# Editing a minibinder against a MerR-type helix-turn-helix protein

The target was an HTH merR-type domain-containing protein from Salipiger pallidus, possibly a single domain of it: MIAPATPTERYQTISKVAEQLQYPPHILRFWESKFPFLTPVQRAGGRRYYRREDIALLQVVAYLLHEKGPTLKAVQSRYKDLGKRNFLR

The starting binder had 64 residues: SEEEREEAYRAAIDNIKFMNKRRLASGSKTPSEVLTLVRAEYREVEEEYGSIEELDDVVAEVFA

Structure prediction before any mutation:
């Protein structure tokens, strides 16, 4: 049995994710407020943590908004139509 | 609350500006396509939150 390669990389703060994705933290928080499927882990003190799956979801959202130009409502509809697995492809 | 609504409005407008500046810089969208997207995105924000910043000012900042 092999432990995860880097335990700190299983959960990342919003600041780290924002730096990785090249988006301001308040934009990511705005997307969270608009997309119910974005549910980062919250710990005591209210700090948000993102798992790899959460980051992957954010990457797809960013891609769709940037490349395809759908409205926020259209991104939500796409998730509802496809489900998480197909949305992440 | 009114404070939460105003914060959401500002975040929504910042999202329009940031996304569209990025679309222009990367070349993934033409200026004409960006103008169309800004207008559509702004209309949705206006419908949900009302208007504090004028569309023309948002467009000007995106293309600045």
């Amino acid at each position: 049995m092999i432990a995860p390669a880097t335990p700190t990389e299983r959960y990342q703060t919003i600041s780290k994710v924002a730096e990785q994705l090249q988006y301001p933290p308040h934009i990511l928080r705005f997307w969270e407020s608009k997309f119910p499927f974005l549910t980062p882990v919250q710990r005591a003190g209210g700090r948000r943590y993102y798992r790899r799956e959460d980051i992957a979801l954010l990457q797809v959202v960013a891609y769709l908004l940037h490349e395809k130009g759908p409205t926020l409502k259209a991104v939500q509809s796409r998730y509802k139509d496809l489900g998480k697995r197909n949305f992440l492809r | 609350s009114e404070e939460e609504r105003e914060e959401a409005y500002r975040a929504a407008i910042d999202n329009i500006k940031f996304m569209n500046k990025r679309r222009l810089a990367s070349g993934s969208k033409t200026p004409s396509e960006v103008l169309t997207l800004v207008r559509a995105e702004y209309r949705e924000v206006e419908e949900e939150y009302g208007s504090i910043e004028e569309l023309d000012d948002v467009v000007a900042e995106v293309f600045a």

The binder's first helix lay across the target's Tyr23, Pro24, Phe30 and Trp31 and reached its Leu65 and His66. The following loop passed target Glu67, and the second helix ran back along target Gly69 and Thr71 to Lys34. All structures and binding effects here are computed, not measured, and may be mistaken.

Each mutant was compared with its parent, the best design up to that point.

## The first helix and the aromatic patch

With A12I, the binder was predicted to hold the target less tightly. Binder Ala12 had rested against target Phe30, where a branched side chain may be hard to accommodate. The mutant could not be placed reliably, so crowding is only an inference.

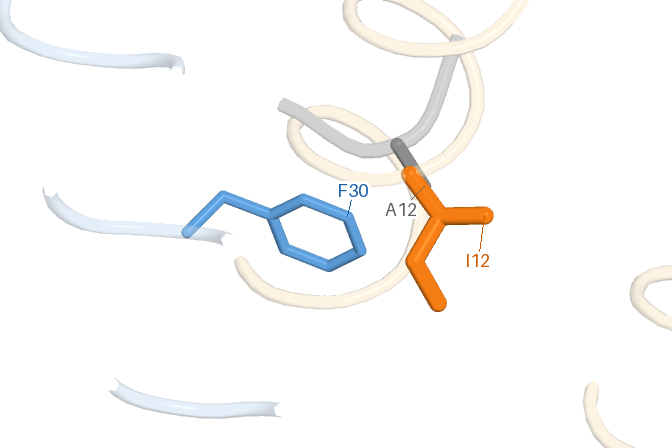
A12I beside target Phe30, with the old side chain in gray, the new one in orange and the target in blue. The close-ups each come from a single predicted structure, whose polar contacts are dashed; the discussion ignores those that don't recur across predictions.

The A11F+A12F mutant's affinity was estimated to be far lower than the parent's. Both alanines had touched target Phe30, and no dependable arrangement emerged with rings in their place. The helix probably sat too close for that much bulk, though the two effects could not be separated.

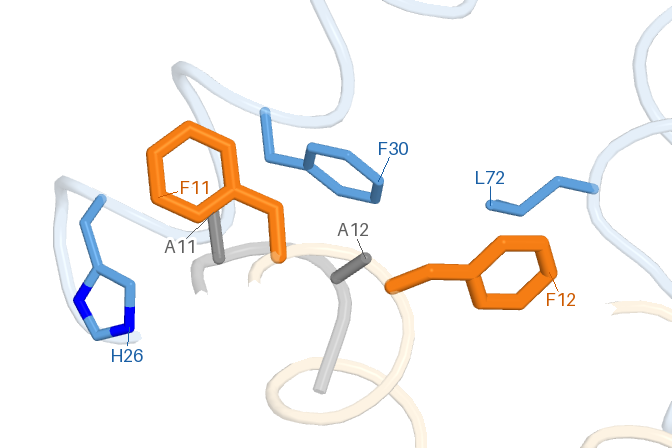
A11F+A12F with target His26, Phe30 and Leu72.

The sequence containing R22Y bound more loosely in the prediction. Binder Arg22 had lain against target Tyr23 and His66 while hydrogen bonding to the backbone of target Gln22. A rigid tyrosine may be unable to do both jobs, but its position was too uncertain to tell.

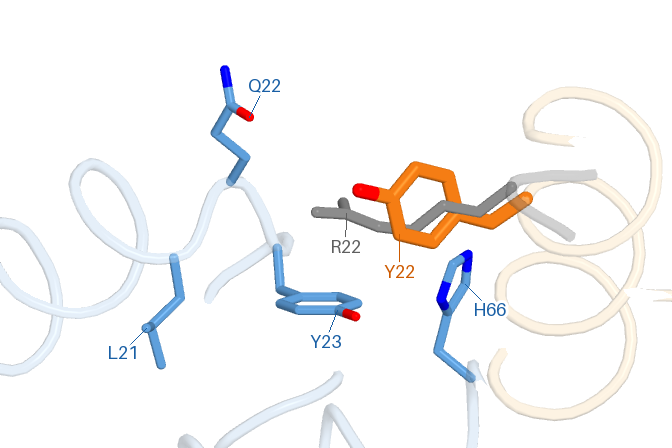
R22Y with target Leu21, Gln22, Tyr23 and His66.

When introduced into this binder, N15H greatly improved predicted binding. Binder Asn15 had touched target Phe30 and hydrogen bonded to Trp31. Histidine kept both interactions and also packed against target Ile27 and Trp31, while binder Asp14 stopped packing against target His26. A flat, polar ring seemed to fill this hydrophobic patch without giving up the hydrogen bond. This mutant became the parent.

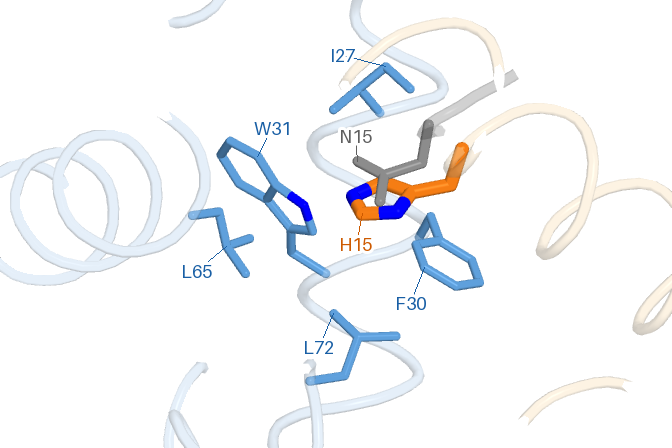
N15H among target Ile27, Phe30, Trp31, Leu65 and Leu72.

When H15R+K29R was modeled, the complex was strongly destabilized. The edits replaced the ring against target Trp31 and the loop lysine that bonded to the backbone of target Glu67. With no trustworthy structure, this mutant alone could not show which change mattered.

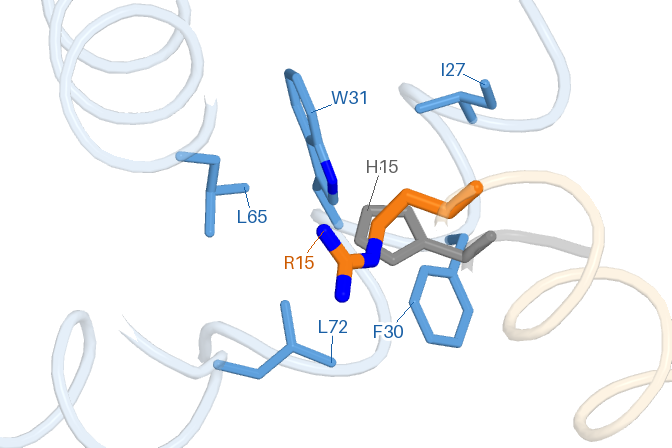
H15R with target Ile27, Phe30 and Trp31.

Taken on its own, M19W was predicted to disfavor binding strongly. Binder Met19 had fitted among target Tyr23, Trp31, Leu65 and His66. Tryptophan kept those neighbors and reached target Ala62, but binder Arg22 lost its hydrogen bonds to target Gln22 and Tyr23 and its contact with His66. The large indole apparently found room at the arginine's expense.

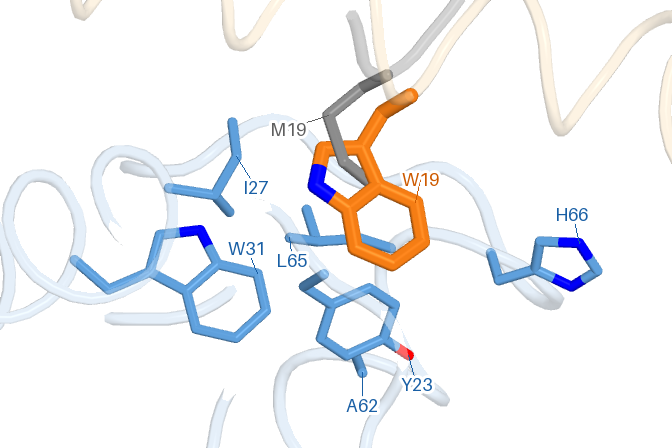
M19W among target Tyr23, Trp31, Ala62, Leu65 and His66.

## Polar contacts along both helices

With R22Q+E44D, the binder was expected to bind less tightly. The glutamine kept the contacts with target Tyr23 and His66 but missed the backbone of target Gln22. On the second helix, binder Glu44 had bonded to target Thr71 and leaned on Thr71 and Lys73, whereas aspartate only grazed Thr71. Lost reach at either position could explain the result.

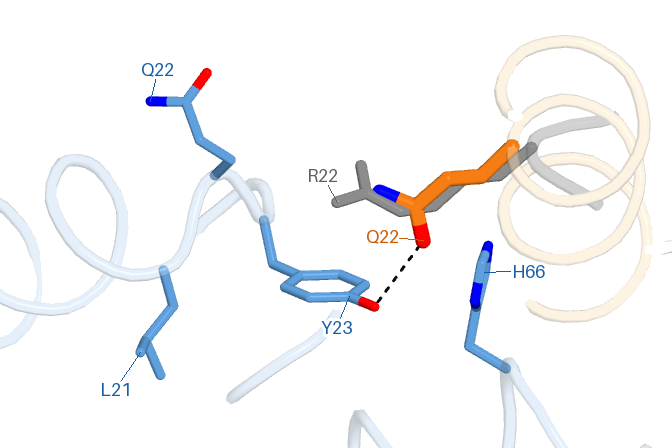
R22Q with target Leu21, Gln22, Tyr23 and His66.

The R23A mutant's estimated affinity was lower than the parent's. Binder Arg23 had donated a hydrogen bond to the backbone of target Leu65, and alanine made no lasting contact. Binder Arg22 also lost its bond to target Tyr23. A new bond from binder Lys29 to the backbone of target His66 seemingly did not compensate.

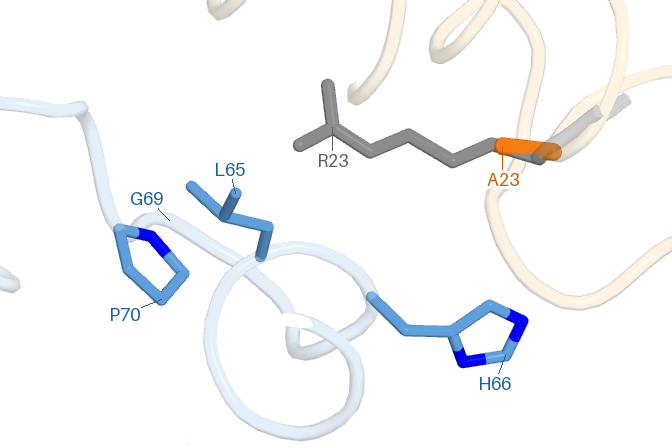
R23A near target Leu65, His66, Gly69 and Pro70.

The sequence containing F18Y+R22T was computed to bind more loosely. Tyrosine covered target Tyr23, Pro24 and Ile27 just as binder Phe18 had. Threonine, however, touched only target His66 and lost the arginine's hydrogen bonds. That made R22T the likelier cause, although neither edit was tested alone.

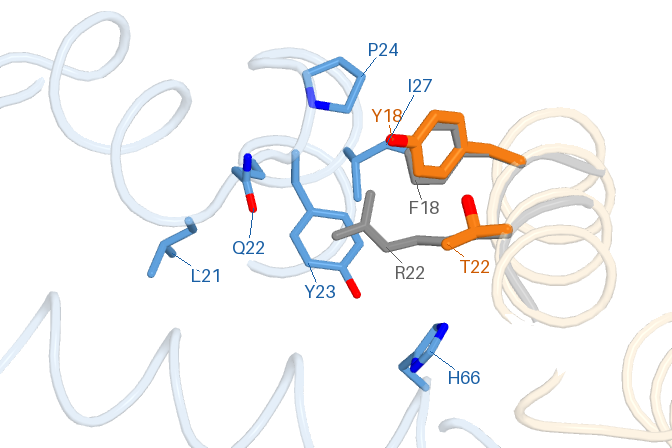
F18Y+R22T with target Gln22, Tyr23, Pro24, Ile27 and His66.

Introduced into the parent, Y49F had essentially no effect on predicted binding. Removing the hydroxyl ended the hydrogen bond to target Lys34, and the ring made no persistent contact. Either that bond was worth little, as is common for exposed ones, or a new bond from binder Glu44 to the backbone of target Lys73 offset it. The edit was not kept.

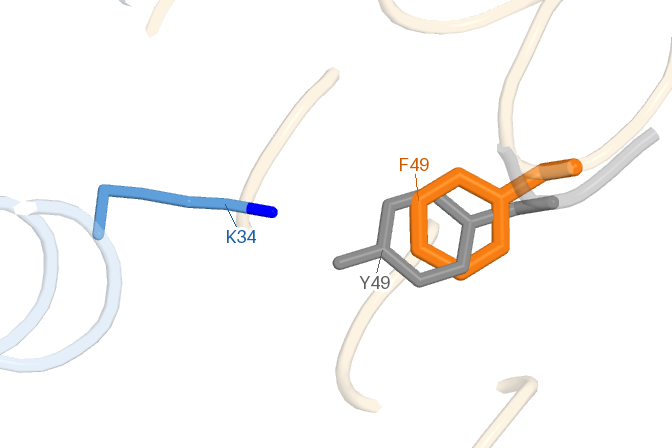
Y49F beside target Lys34.

## The aromatic patch and the binder's loop

When H15R was modeled alone, the complex was greatly destabilized. Arginine still lay against target Ile27 and Trp31, but lacked histidine's contact with Phe30 and hydrogen bond to Trp31. Binder Ser26 also lost its bond to target His66. Asparagine and histidine had both bonded to the tryptophan, suggesting a need for a compact acceptor for the indole NH, which arginine cannot supply.

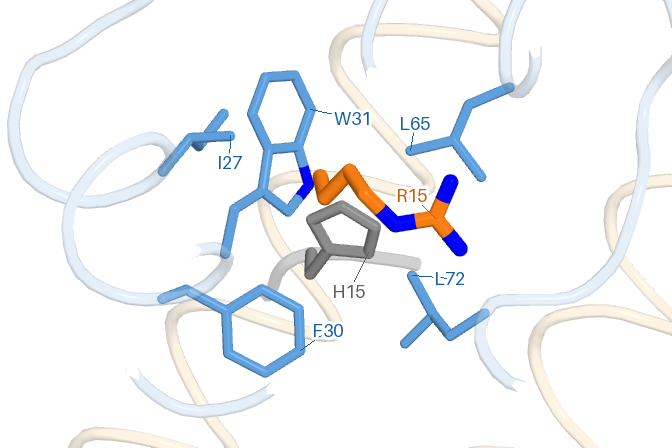
H15R among target Ile27, Phe30, Trp31, Leu65 and Leu72.

Taken together, S28K+E41Q appeared to favor binding in the model. Binder Ser28 had only brushed target His66 and Glu67, whereas lysine formed a salt bridge with Glu67. Binder Glu41 had lacked a steady partner, whereas glutamine, whose amide can donate a hydrogen bond, engaged the backbone of target Gly69. Binder Arg23 and Glu44 also gained bonds to the target's backbone. Neither edit could be credited alone, and both passed into the new parent.

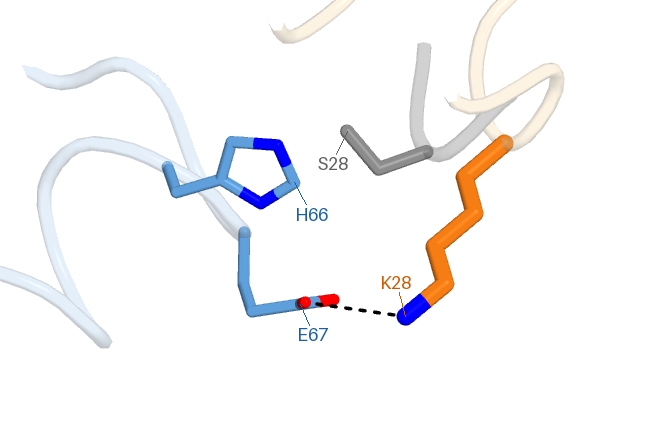
S28K beside target His66 and Glu67.

With R22Y on this parent, the binder was predicted to bind far less tightly. Tyrosine stayed against target Tyr23 and His66 but made neither of arginine's hydrogen bonds, to Tyr23 and the Gln22 backbone. Binder Arg23 and Gln41 also lost their bonds to the backbone of target His66 and Gly69. Packing alone seemed insufficient here.

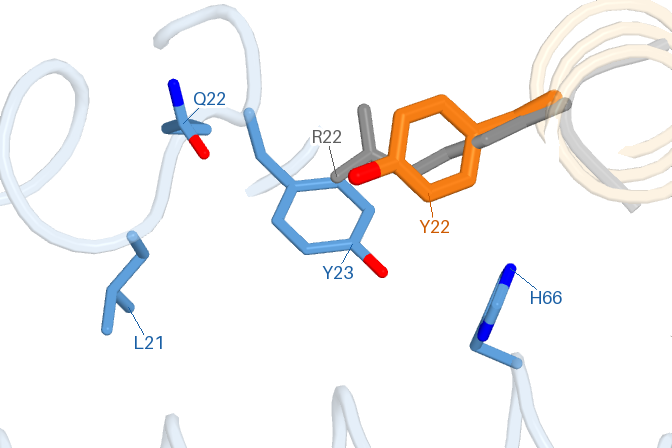
R22Y alongside target Gln22, Tyr23 and His66.

The A12V mutant's affinity was estimated to fall below the parent's. Valine still touched target Phe30, but binder Glu48 lost its salt bridge to target Lys34, and binder Glu44 traded contact with target Leu72 for a bond to Thr71. Extra bulk may have nudged the second helix, consistent with the earlier enlargements of this alanine.

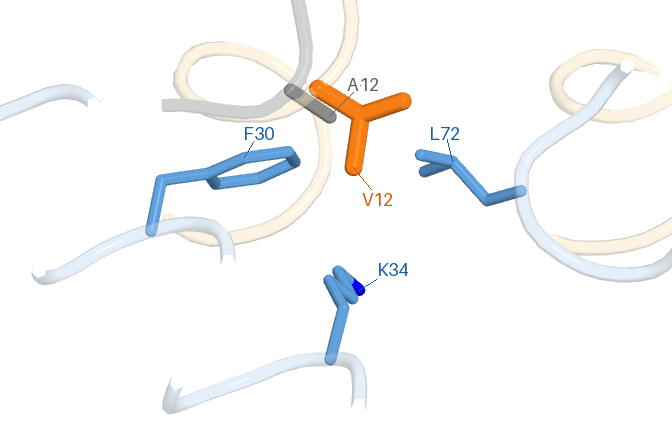
A12V with target Phe30, Lys34 and Leu72.

The sequence containing F18W bound more loosely in the model. Tryptophan covered the same target residues as phenylalanine, Tyr23, Pro24 and Ile27, while binder Arg22 lost its bond to target Tyr23. The bigger ring found no new partner and may have disturbed its neighbor one helical turn away.

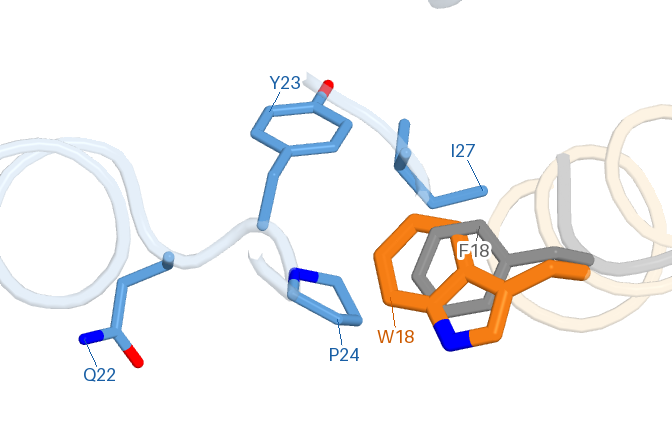
F18W with target Gln22, Tyr23, Pro24 and Ile27.

## Around the target's Gly69 loop

When introduced into the binder, L37D improved predicted binding. Aspartate sat against target Gly69 as leucine had. Binder Arg23 gained packing against target His66 but lost its bond to Leu65, and binder Lys28 lost its salt bridge. These contacts did not explain the gain, though a negative charge might suit nearby target Lys68. This mutant became the parent.

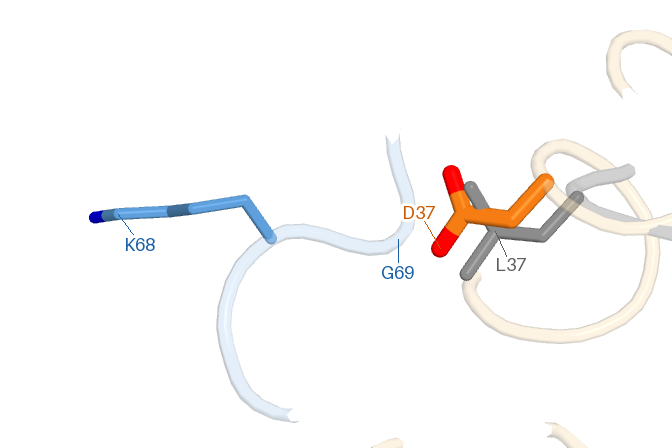
L37D beside target Lys68 and Gly69.

When Q41N was modeled, the complex was destabilized. Shorter by a methylene, asparagine lost the bond to the backbone of target Gly69 and only skimmed Pro70 and Thr71. Binder Asp37 came off target Gly69 and binder Lys29 lost its backbone bond to target Glu67, although binder Lys28 regained its salt bridge. Glutamine's reach probably helped seat this edge.

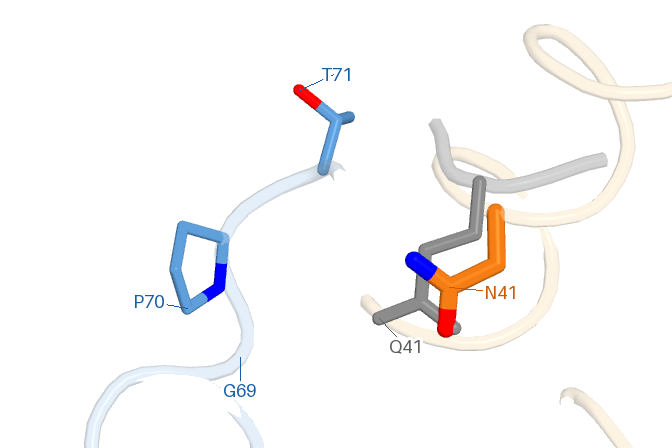
Q41N with target Gly69, Pro70 and Thr71.

Taken on its own, K29R appeared neutral for predicted binding. Arginine kept lysine's hydrogen bond to the backbone of target Glu67 but not its packing there, and binder Lys28 recovered its salt bridge to that glutamate. Either long, basic side chain seemed to serve, which also pointed to H15R as the problem in the earlier pair. The parent was retained.

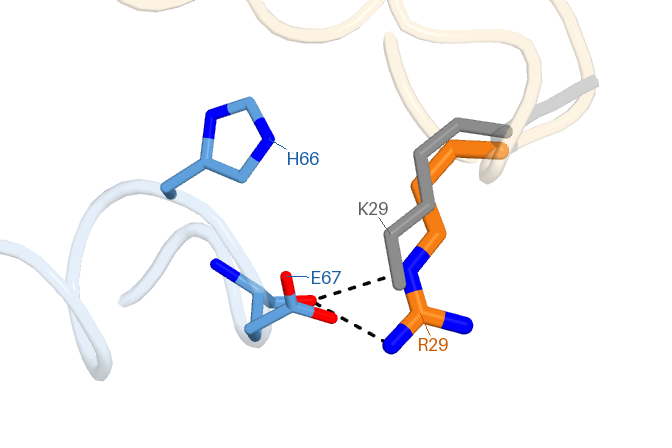
K29R beside target His66 and Glu67.

## The whole interface

The best design carried N15H+S28K+L37D+E41Q. It was predicted to bind far better than the starting binder, and its interface was modeled with confidence.

Its sequence was: SEEEREEAYRAAIDHIKFMNKRRLASGKKTPSEVLTDVRAQYREVEEEYGSIEELDDVVAEVFA

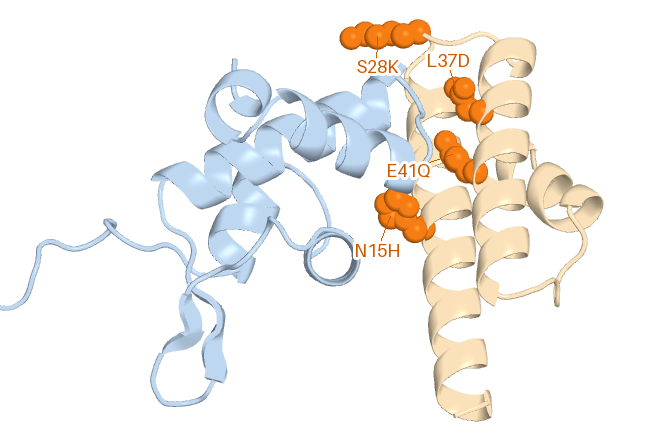
The final complex, with the target in pale blue, the binder in pale orange and the side chains changed by N15H+S28K+L37D+E41Q as orange spheres.

The predictions favor a first helix closely fitted to the target's aromatic patch. That means small residues at binder positions 11 and especially 12 against target Phe30, and at 15 a histidine that both packs and hydrogen bonds with target Trp31. Binder Phe18 and the flexible Met19 supply hydrophobic cover around target Tyr23.

Around that core, they favor side chains long enough to bond to the target's backbone: binder Arg22 to target Gln22, binder Arg23 to target Leu65 or His66, lysine or arginine at 29 to target Glu67, and binder Gln41 to target Gly69. Binder Glu44 probably belongs in this group, though it was never changed alone. Aspartate is preferred to leucine at binder position 37, while the binder's Tyr49 hydroxyl and Lys28 salt bridge look dispensable.

The changes predicted to be worth avoiding are added bulk at binder position 12, arginine at 15, tryptophan at 18 or 19, tyrosine at 22, and shortening the side chains that reach the target's backbone.